# A helical minibinder for a MafI family immunity protein

A tryptophan offers its broad indole ring at one end of the site on this target, a bacterial MafI family immunity protein. Beside it runs a helical surface where nonpolar patches lie among many glutamates.

Target sequence: MTFDYRKLEEDLTQLLAAMTSLAPSEVSEVREFLAAGEYGVAFETLCGIIKEESKPVPKDVRRKIRELAERMKIDPTWWAGISNGE

Starting binder, 92 residues: MDLKEAAEILSKHSLMDRFRFGRILNRKFGDEIDPKVKFPFFKKIRKFDGAPTAEELEKLFEQAVENIEKKLPAGKELFLRAFEIFLEELAQ

A model of the two together, with the target as the first chain:
């Protein structure tokens, strides 16, 4: 199937907006990569910030993270730990 | 400390540690690095299937410093200070 980058960009933008616990500077870090068309790096950056800053992630957002990660074939190191309750 | 030593140290760190160094560097000098150098730099230091070698990291550091020095003459010193801050934060 043809990969739909416009849809991917929309999904990532919605995911970023759903992470309401991000500081404005953290949002800017992710959006810099999105604006450059580096969607995989943008997603990894979001996951890295979540883990590094211990951001709370609602259940429905965690599920979306997994779905996007699998669609983009992102290494589980970036996202698998986010799904755990701590 | 010099760029070679910093590269050797970073090559022994985890993916998440390398990610953290990249965040510190981008926060301090992101605007001084040409996007054509900056984005490949971040992609390479964050390799998921193995740490980059010290040699690979040294070359990346040299490229970043060269870019920073176009706008900030003490770019090597500033880069290494950012690396020291990274190590201090990890020790926290």
């Amino acid at each position: 199937m043809t990969f739909d980058y416009r849809k991917l960009e929309e999904d990532l933008t919605q995911l970023l907006a759903a992470m309401t616990s991000l500081a404005p500077s953290e949002v800017s870090e992710v959006r810099e990569f999105l604006a450059a068309g580096e969607y995989g790096v943008a997603f990894e950056t979001l996951c890295g910030i979540i883990k590094e800053e211990s951001k709370p992630v609602p259940k429905d957002v965690r599920r979306k993270i997994r779905e996007l990660a699998e669609r983009m074939k992102i290494d589980p190191t970036w996202w698998a730990g986010i799904s755990n309750g701590e | 400390m010099d760029l070679k030593e910093a590269a050797e140290i970073l090559s022994k760190h985890s993916l998440m540690d390398r990610f953290r160094f990249g965040r510190i560097l981008n926060r301090k000098f992101g605007d001084e690095i040409d996007p054509k150098v900056k984005f490949p730099f971040f992609k390479k230091i964050r390799k998921f299937d193995g740490a980059p070698t010290a040699e690979e990291l040294e070359k990346l550091f040299e490229q970043a410093v060269e870019n920073i020095e176009k706008k900030l003459p003490a770019g090597k010193e500033l880069f290494l200070r950012a690396f020291e801050i990274f190590l201090e934060e990890l020790a926290q």

The binder meets the site mainly through its second and third helices. Every structure and binding effect here is inferred by computation, not observed. Each mutation is made in the binder, and each mutant is built on and compared with the running best, initially the starting design.

## Threonine in place of Phe19

The binder's Phe19, in helix 2, rests against Thr45, Gly48 and Trp78 of the target. With threonine there, the predicted binding outcome is a large loss. No reliable bound arrangement emerges. Glycine leaves open space on a helix surface, which an aromatic ring can probably cover and a short, polar threonine cannot.

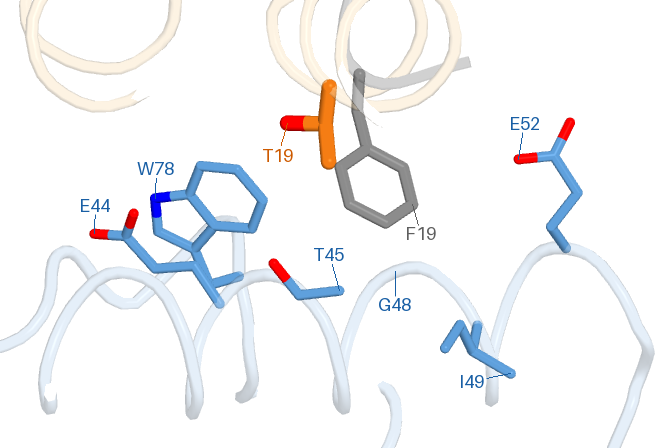
Threonine in place of Phe19 near the target's Thr45, Gly48 and Trp78, with the old side chain gray, the new one orange and target residues blue. Here and below, any dashes link polar atoms that lie close in one sampled model; some don't hold up in repeat predictions, and the text doesn't count them.

## Lysine in place of Arg23

Arg23, also in helix 2, forms salt bridges with the target's Glu29, Glu52 and Glu53 and leans on its Ile49. Lysine pushes predicted binding sharply downward, and the binder's placement becomes uncertain. The charge is unchanged, so geometry likely matters: arginine's wide guanidinium group can engage several carboxylates more readily than lysine's single amino group.

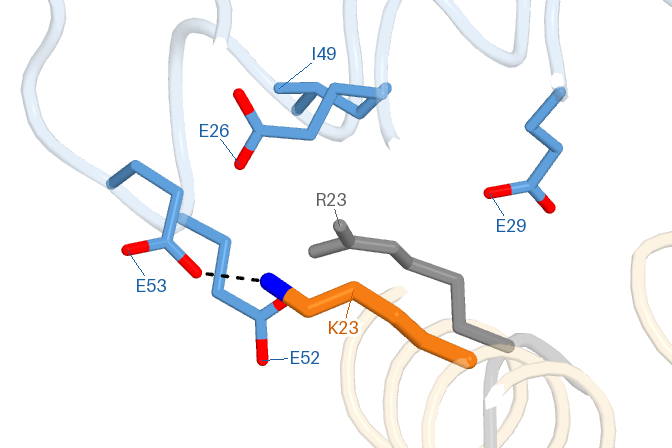
Lysine in place of Arg23, with the target's Glu29, Ile49, Glu52 and Glu53.

## Serine in place of Arg23, tyrosine in place of Phe48

This mutant removes Arg23 from the target's glutamate cluster and alters Phe48, a binder loop residue that grazes the target's Asp75. The pair is predicted to strongly disfavor complex formation. No dependable pose remains. Serine's lack of charge and reach is the likelier cause, although this mutant cannot separate the two changes.

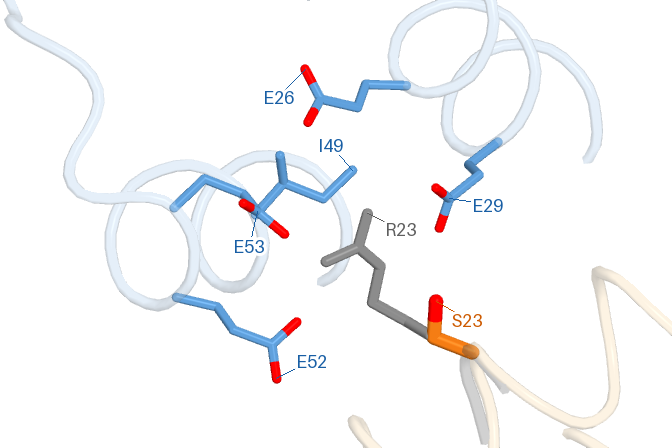
Serine in place of Arg23, overlaid on the earlier design's pose near the target's Glu29, Glu52 and Glu53.

## Serine in place of both Leu15 and Lys43

Leu15 in helix 2 touches the target's Thr77 and Trp78, while Lys43 in helix 3 pairs with its Glu38 and lies against its Val41. The double mutant is modelled to engage the target less strongly than the running best. Ser15 makes no lasting contact, and Ser43 only brushes the target's Val41 and Glu44. The binder's Phe39 gains contact with the target's Glu38, apparently too little to replace a nonpolar contact and a salt bridge.

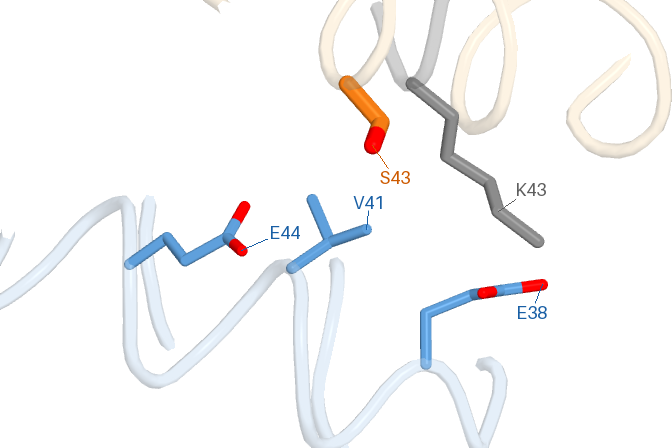
Serine in place of Lys43, with the target's Glu38, Val41 and Glu44.

## Leucine in place of Phe39, aspartate in place of Arg46

In helix 3, Phe39 covers the target's Glu32, Phe33 and Ala36. Arg46 forms a salt bridge with the target's Glu44, hydrogen-bonds to its Thr45 and Val41 backbone, and touches its Trp78. The computed binding outcome is a loss. Leu39 touches the target's Phe33 and Glu38, while Asp46 keeps the tryptophan contact but brings negative charge close to Glu44. Repulsion and reduced coverage may both contribute.

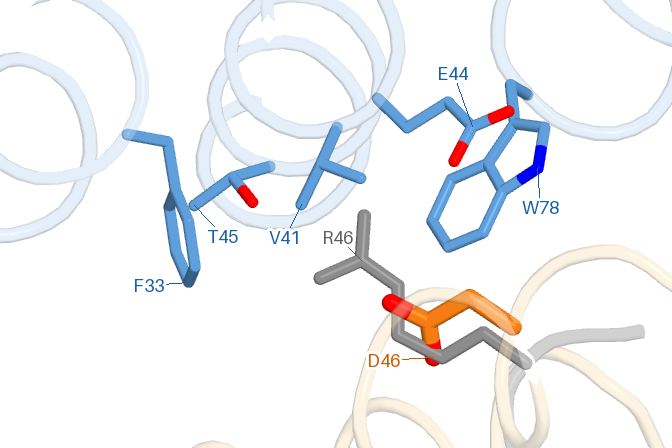
Aspartate in place of Arg46, with the target's Val41, Glu44, Thr45 and Trp78.

## Valine in place of Phe19, asparagine in place of Phe48

Phe19 spans the target's Thr45, Gly48 and Trp78, whereas Phe48 hardly reaches its Asp75. These mutations push predicted binding far downward, leaving no trustworthy pose. Valine is a nonpolar counterpart of threonine, so the results together suggest that position 19 needs size as well as hydrophobicity, though Asn48 may share the blame.

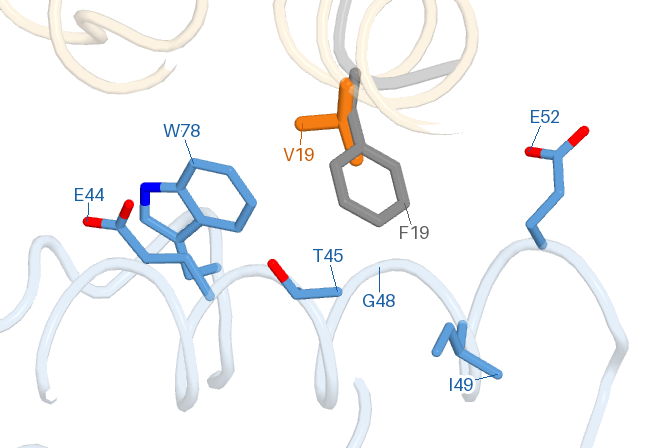
Valine in place of Phe19, with the target's Thr45, Gly48 and Trp78.

## Serine in place of Leu15, proline in place of Met16

These helix 2 neighbors both touch the target's Trp78, with Leu15 also meeting its Thr77 and Met16 its Gly48. In the model, the mutations heavily disfavor complex formation. The binder finds no convincing position. Both changes strip nonpolar surface from around the indole, and proline, lacking a backbone amide hydrogen, may also disturb the helix.

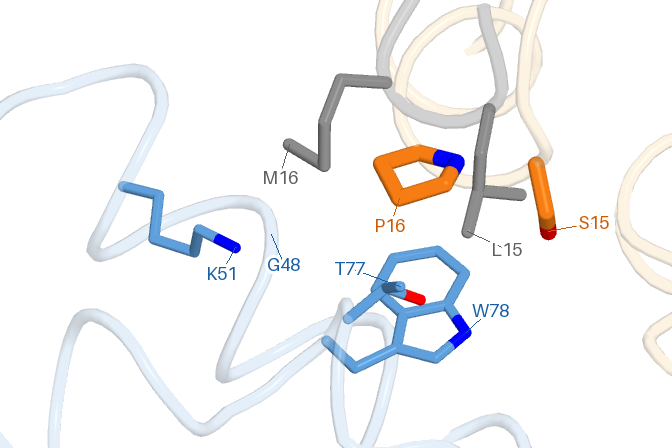
Serine in place of Leu15 and proline in place of Met16, with the target's Gly48, Thr77 and Trp78.

## Valine in place of Asn26

Asn26 in helix 2 hydrogen-bonds to the target's Glu32. The valine mutant is expected to engage the target less strongly than the running best. Val26 just skims the target's Glu29 and Glu32, while the binder's Phe39 picks up the target's Glu38. Valine's side chain cannot donate a hydrogen bond, which plausibly explains the decline.

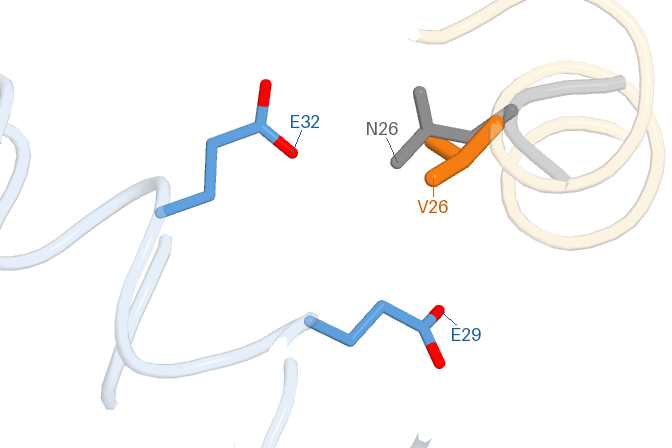
Valine in place of Asn26, with the target's Glu29 and Glu32.

## Tyrosine in place of Phe48

Phe48 makes only glancing contact with the target's Asp75. With tyrosine as the sole change, the predicted binding outcome is a wash, and the starting design remains the running best. Tyr48 sits more fully against Asp75 without evident benefit. This supports Ser23 as the cause of the earlier loss involving Tyr48.

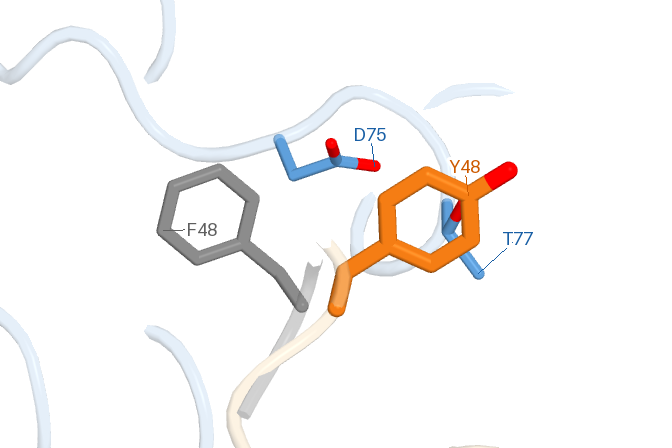
Tyrosine in place of Phe48, with the target's Asp75 and Thr77.

## Leucine in place of Arg46

Arg46 makes polar contacts with the target's Val41, Glu44 and Thr45 and touches its Trp78. Leucine pushes predicted binding upward, and this mutant becomes the running best. Leu46 keeps only the tryptophan contact, but other binder residues adjust: Lys47 pairs with the target's Glu44, Phe42 meets its Val41, and Arg27 reaches its Glu29. Leucine may suit the indole while costing less to bury than a charged group.

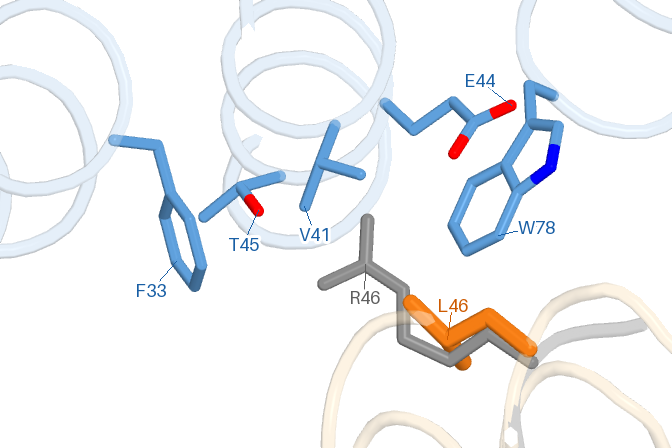
Leucine in place of Arg46, with the target's Val41, Glu44, Thr45 and Trp78.

## Methionine in place of Glu32, glutamate in place of Phe48

In the running best, neither the binder's own Glu32, in helix 2, nor its Phe48 touches the target consistently. The pair is predicted to favor complex formation, and both mutations are carried forward. Met32 stays clear of the target, Glu48 lies against the target's Asp75, and the binder's Phe19 extends to the target's Ile49. The contacts just gained by Arg27, Phe42 and Lys47 disappear. These changes do not explain the improvement, particularly with two acidic residues now adjacent.

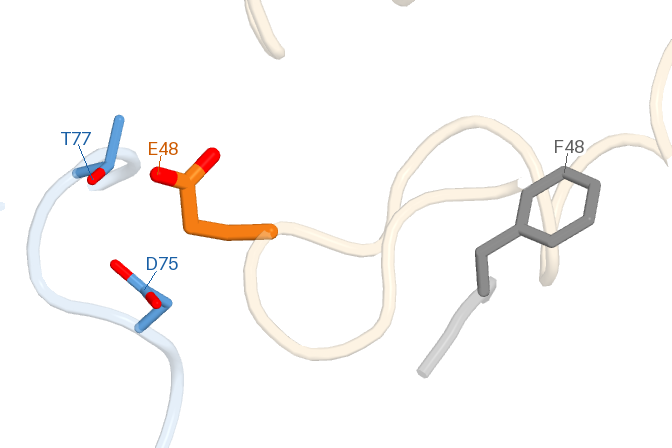
Glutamate in place of Phe48 near the target's Asp75 and Thr77, with the old binder overlaid on the new pose.

## Phenylalanine in place of Arg20, tyrosine in place of Lys38

Arg20 in helix 2 forms a salt bridge with the target's Glu52, as Lys38 in helix 3 does with the target's Glu32. This mutant is modelled to engage the target far less strongly than the running best. Its pose cannot be established. Exchanging two positive charges for bulky rings probably suits this acidic surface poorly, though their separate costs are unknown.

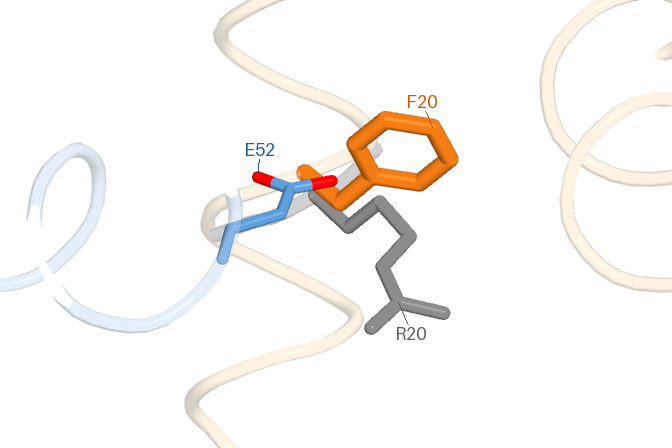
Phenylalanine in place of Arg20, with the target's Glu52.

## Histidine in place of both Arg20 and Phe39

Arg20 pairs with the target's Glu52, and Phe39 now covers its Glu32, Phe33, Ala36 and Glu38. The computed binding outcome is a loss. His20 hydrogen-bonds to Glu52, which the binder's Phe19 also reaches. His39 hydrogen-bonds to the target's Glu32 and retains Phe33, but gives up Ala36 and Glu38. Mostly neutral histidines may be poor substitutes for a full charge and a hydrophobic ring.

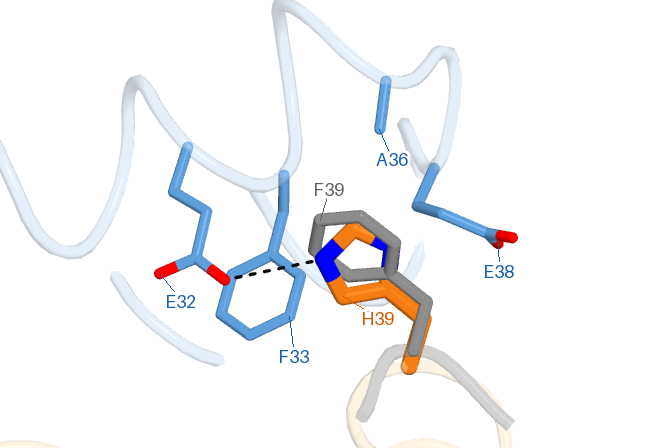
Histidine in place of Phe39, with the target's Glu32, Phe33, Ala36 and Glu38.

## Alanine in place of Leu46, proline in place of Glu48

Leu46 touches the target's Trp78, and Glu48 its Asp75. These mutations push predicted binding downward. Both contacts survive, but the binder's Phe19 leaves the target's Ile49, and its Lys43 no longer nestles against the target's Glu38. A smaller side chain or a stiffer loop may shift how the binder sits.

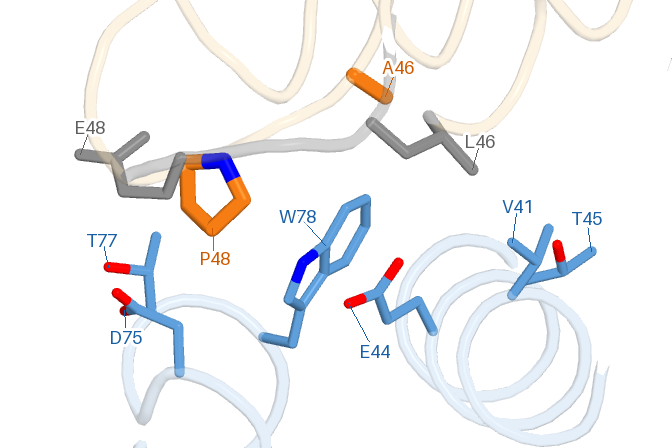
Alanine in place of Leu46 and proline in place of Glu48, with the target's Asp75 and Trp78.

## Lysine in place of both Arg23 and Phe42

Arg23 bridges the target's Glu29, Glu52 and Glu53, while Phe42 in helix 3 meets its Phe33. The lysines are predicted to greatly disfavor complex formation, and no credible pose results. Lys23 alone had a similar effect earlier, so we cannot tell what Lys42 adds.

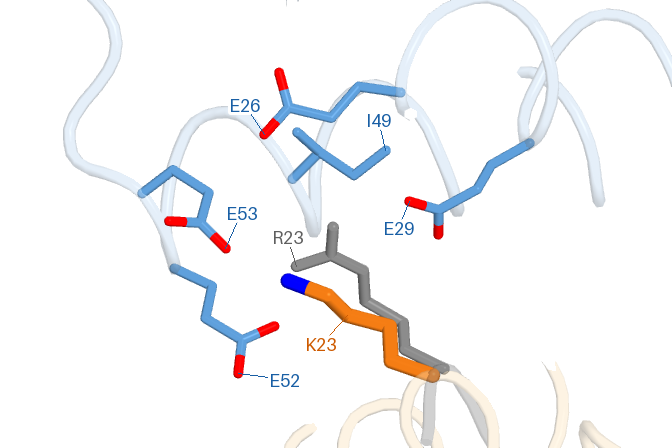
Lysine in place of Arg23, overlaid on the earlier design's pose near the target's Glu29, Glu52 and Glu53.

## Valine in place of Leu15, lysine in place of Arg20

Leu15 touches the target's Thr77 and Trp78, and Arg20 forms a salt bridge with its Glu52. The mutant is expected to engage the target more strongly than the running best, and takes its place. Val15 keeps Trp78, Lys20 lies along Glu52 without a salt bridge, and the binder's Phe19 now reaches Glu52 too. Both mutations preserve chemical character and may let helix 2 settle better, but neither can be credited alone.

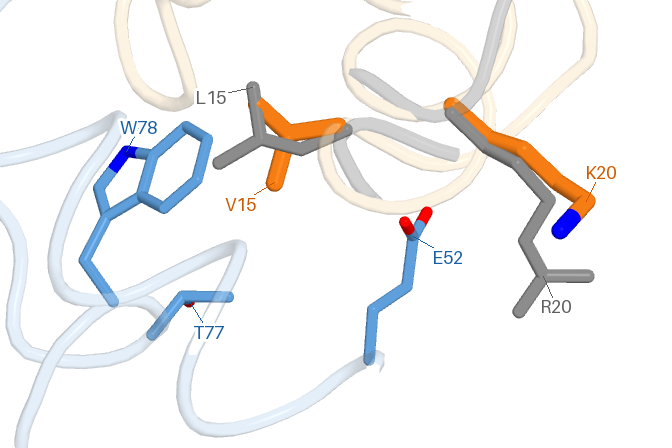
Valine in place of Leu15 and lysine in place of Arg20, with the target's Glu52, Thr77 and Trp78.

## Glycine in place of Met16, leucine in place of Phe42

Met16 now lies against the target's Lys51 and Trp78, and Phe42 against its Phe33. The predicted binding outcome is a large loss, so the running best stands. Leu42 still touches Phe33, but Gly16 has no stable contact, and the binder's Phe19 loses the target's Ile49. Glycine probably uncovers the indole and loosens the helix, though Leu42 may contribute.

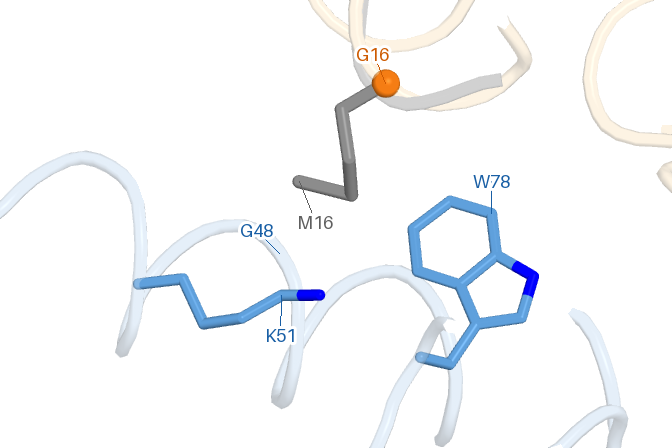
Glycine in place of Met16, with the target's Gly48, Lys51 and Trp78.

## The best design

The best design carries Val15, Lys20, Met32, Leu46 and Glu48. It is predicted to bind far better than the starting design, with a confidently modelled interface.

Final sequence: MDLKEAAEILSKHSVMDRFKFGRILNRKFGDMIDPKVKFPFFKKILKEDGAPTAEELEKLFEQAVENIEKKLPAGKELFLRAFEIFLEELAQ

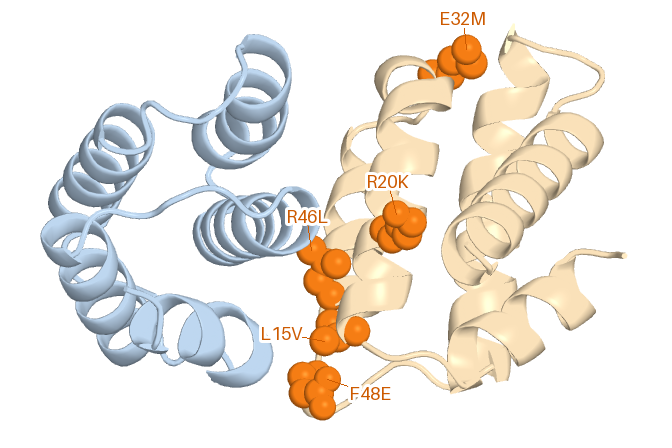
The final complex, with the target pale blue, the binder pale orange and side chains that differ from the start as orange spheres.

## What this target wants from a binder

The predictions favor a large aromatic ring at binder position 19, over the target's Gly48, and arginine specifically at 23, facing the target's Glu29, Glu52 and Glu53. Around the target's Trp78 they favor nonpolar side chains: leucine at binder position 46 and, on evidence from paired mutations, valine at 15 and methionine at 16.

Toward the target's Glu32, they favor a hydrogen-bond donor such as asparagine at binder position 26. Paired mutations also support, less firmly, keeping positive charges at 20, 38 and 43 and phenylalanines at 39 and 42, beside the target's Phe33. Loop position 48 appears more tolerant.

The predictions argue against shrinking the binder's Phe19, replacing its Arg23 even with lysine, placing proline or glycine at 16, or bringing an acid at 46 close to the target's Glu44.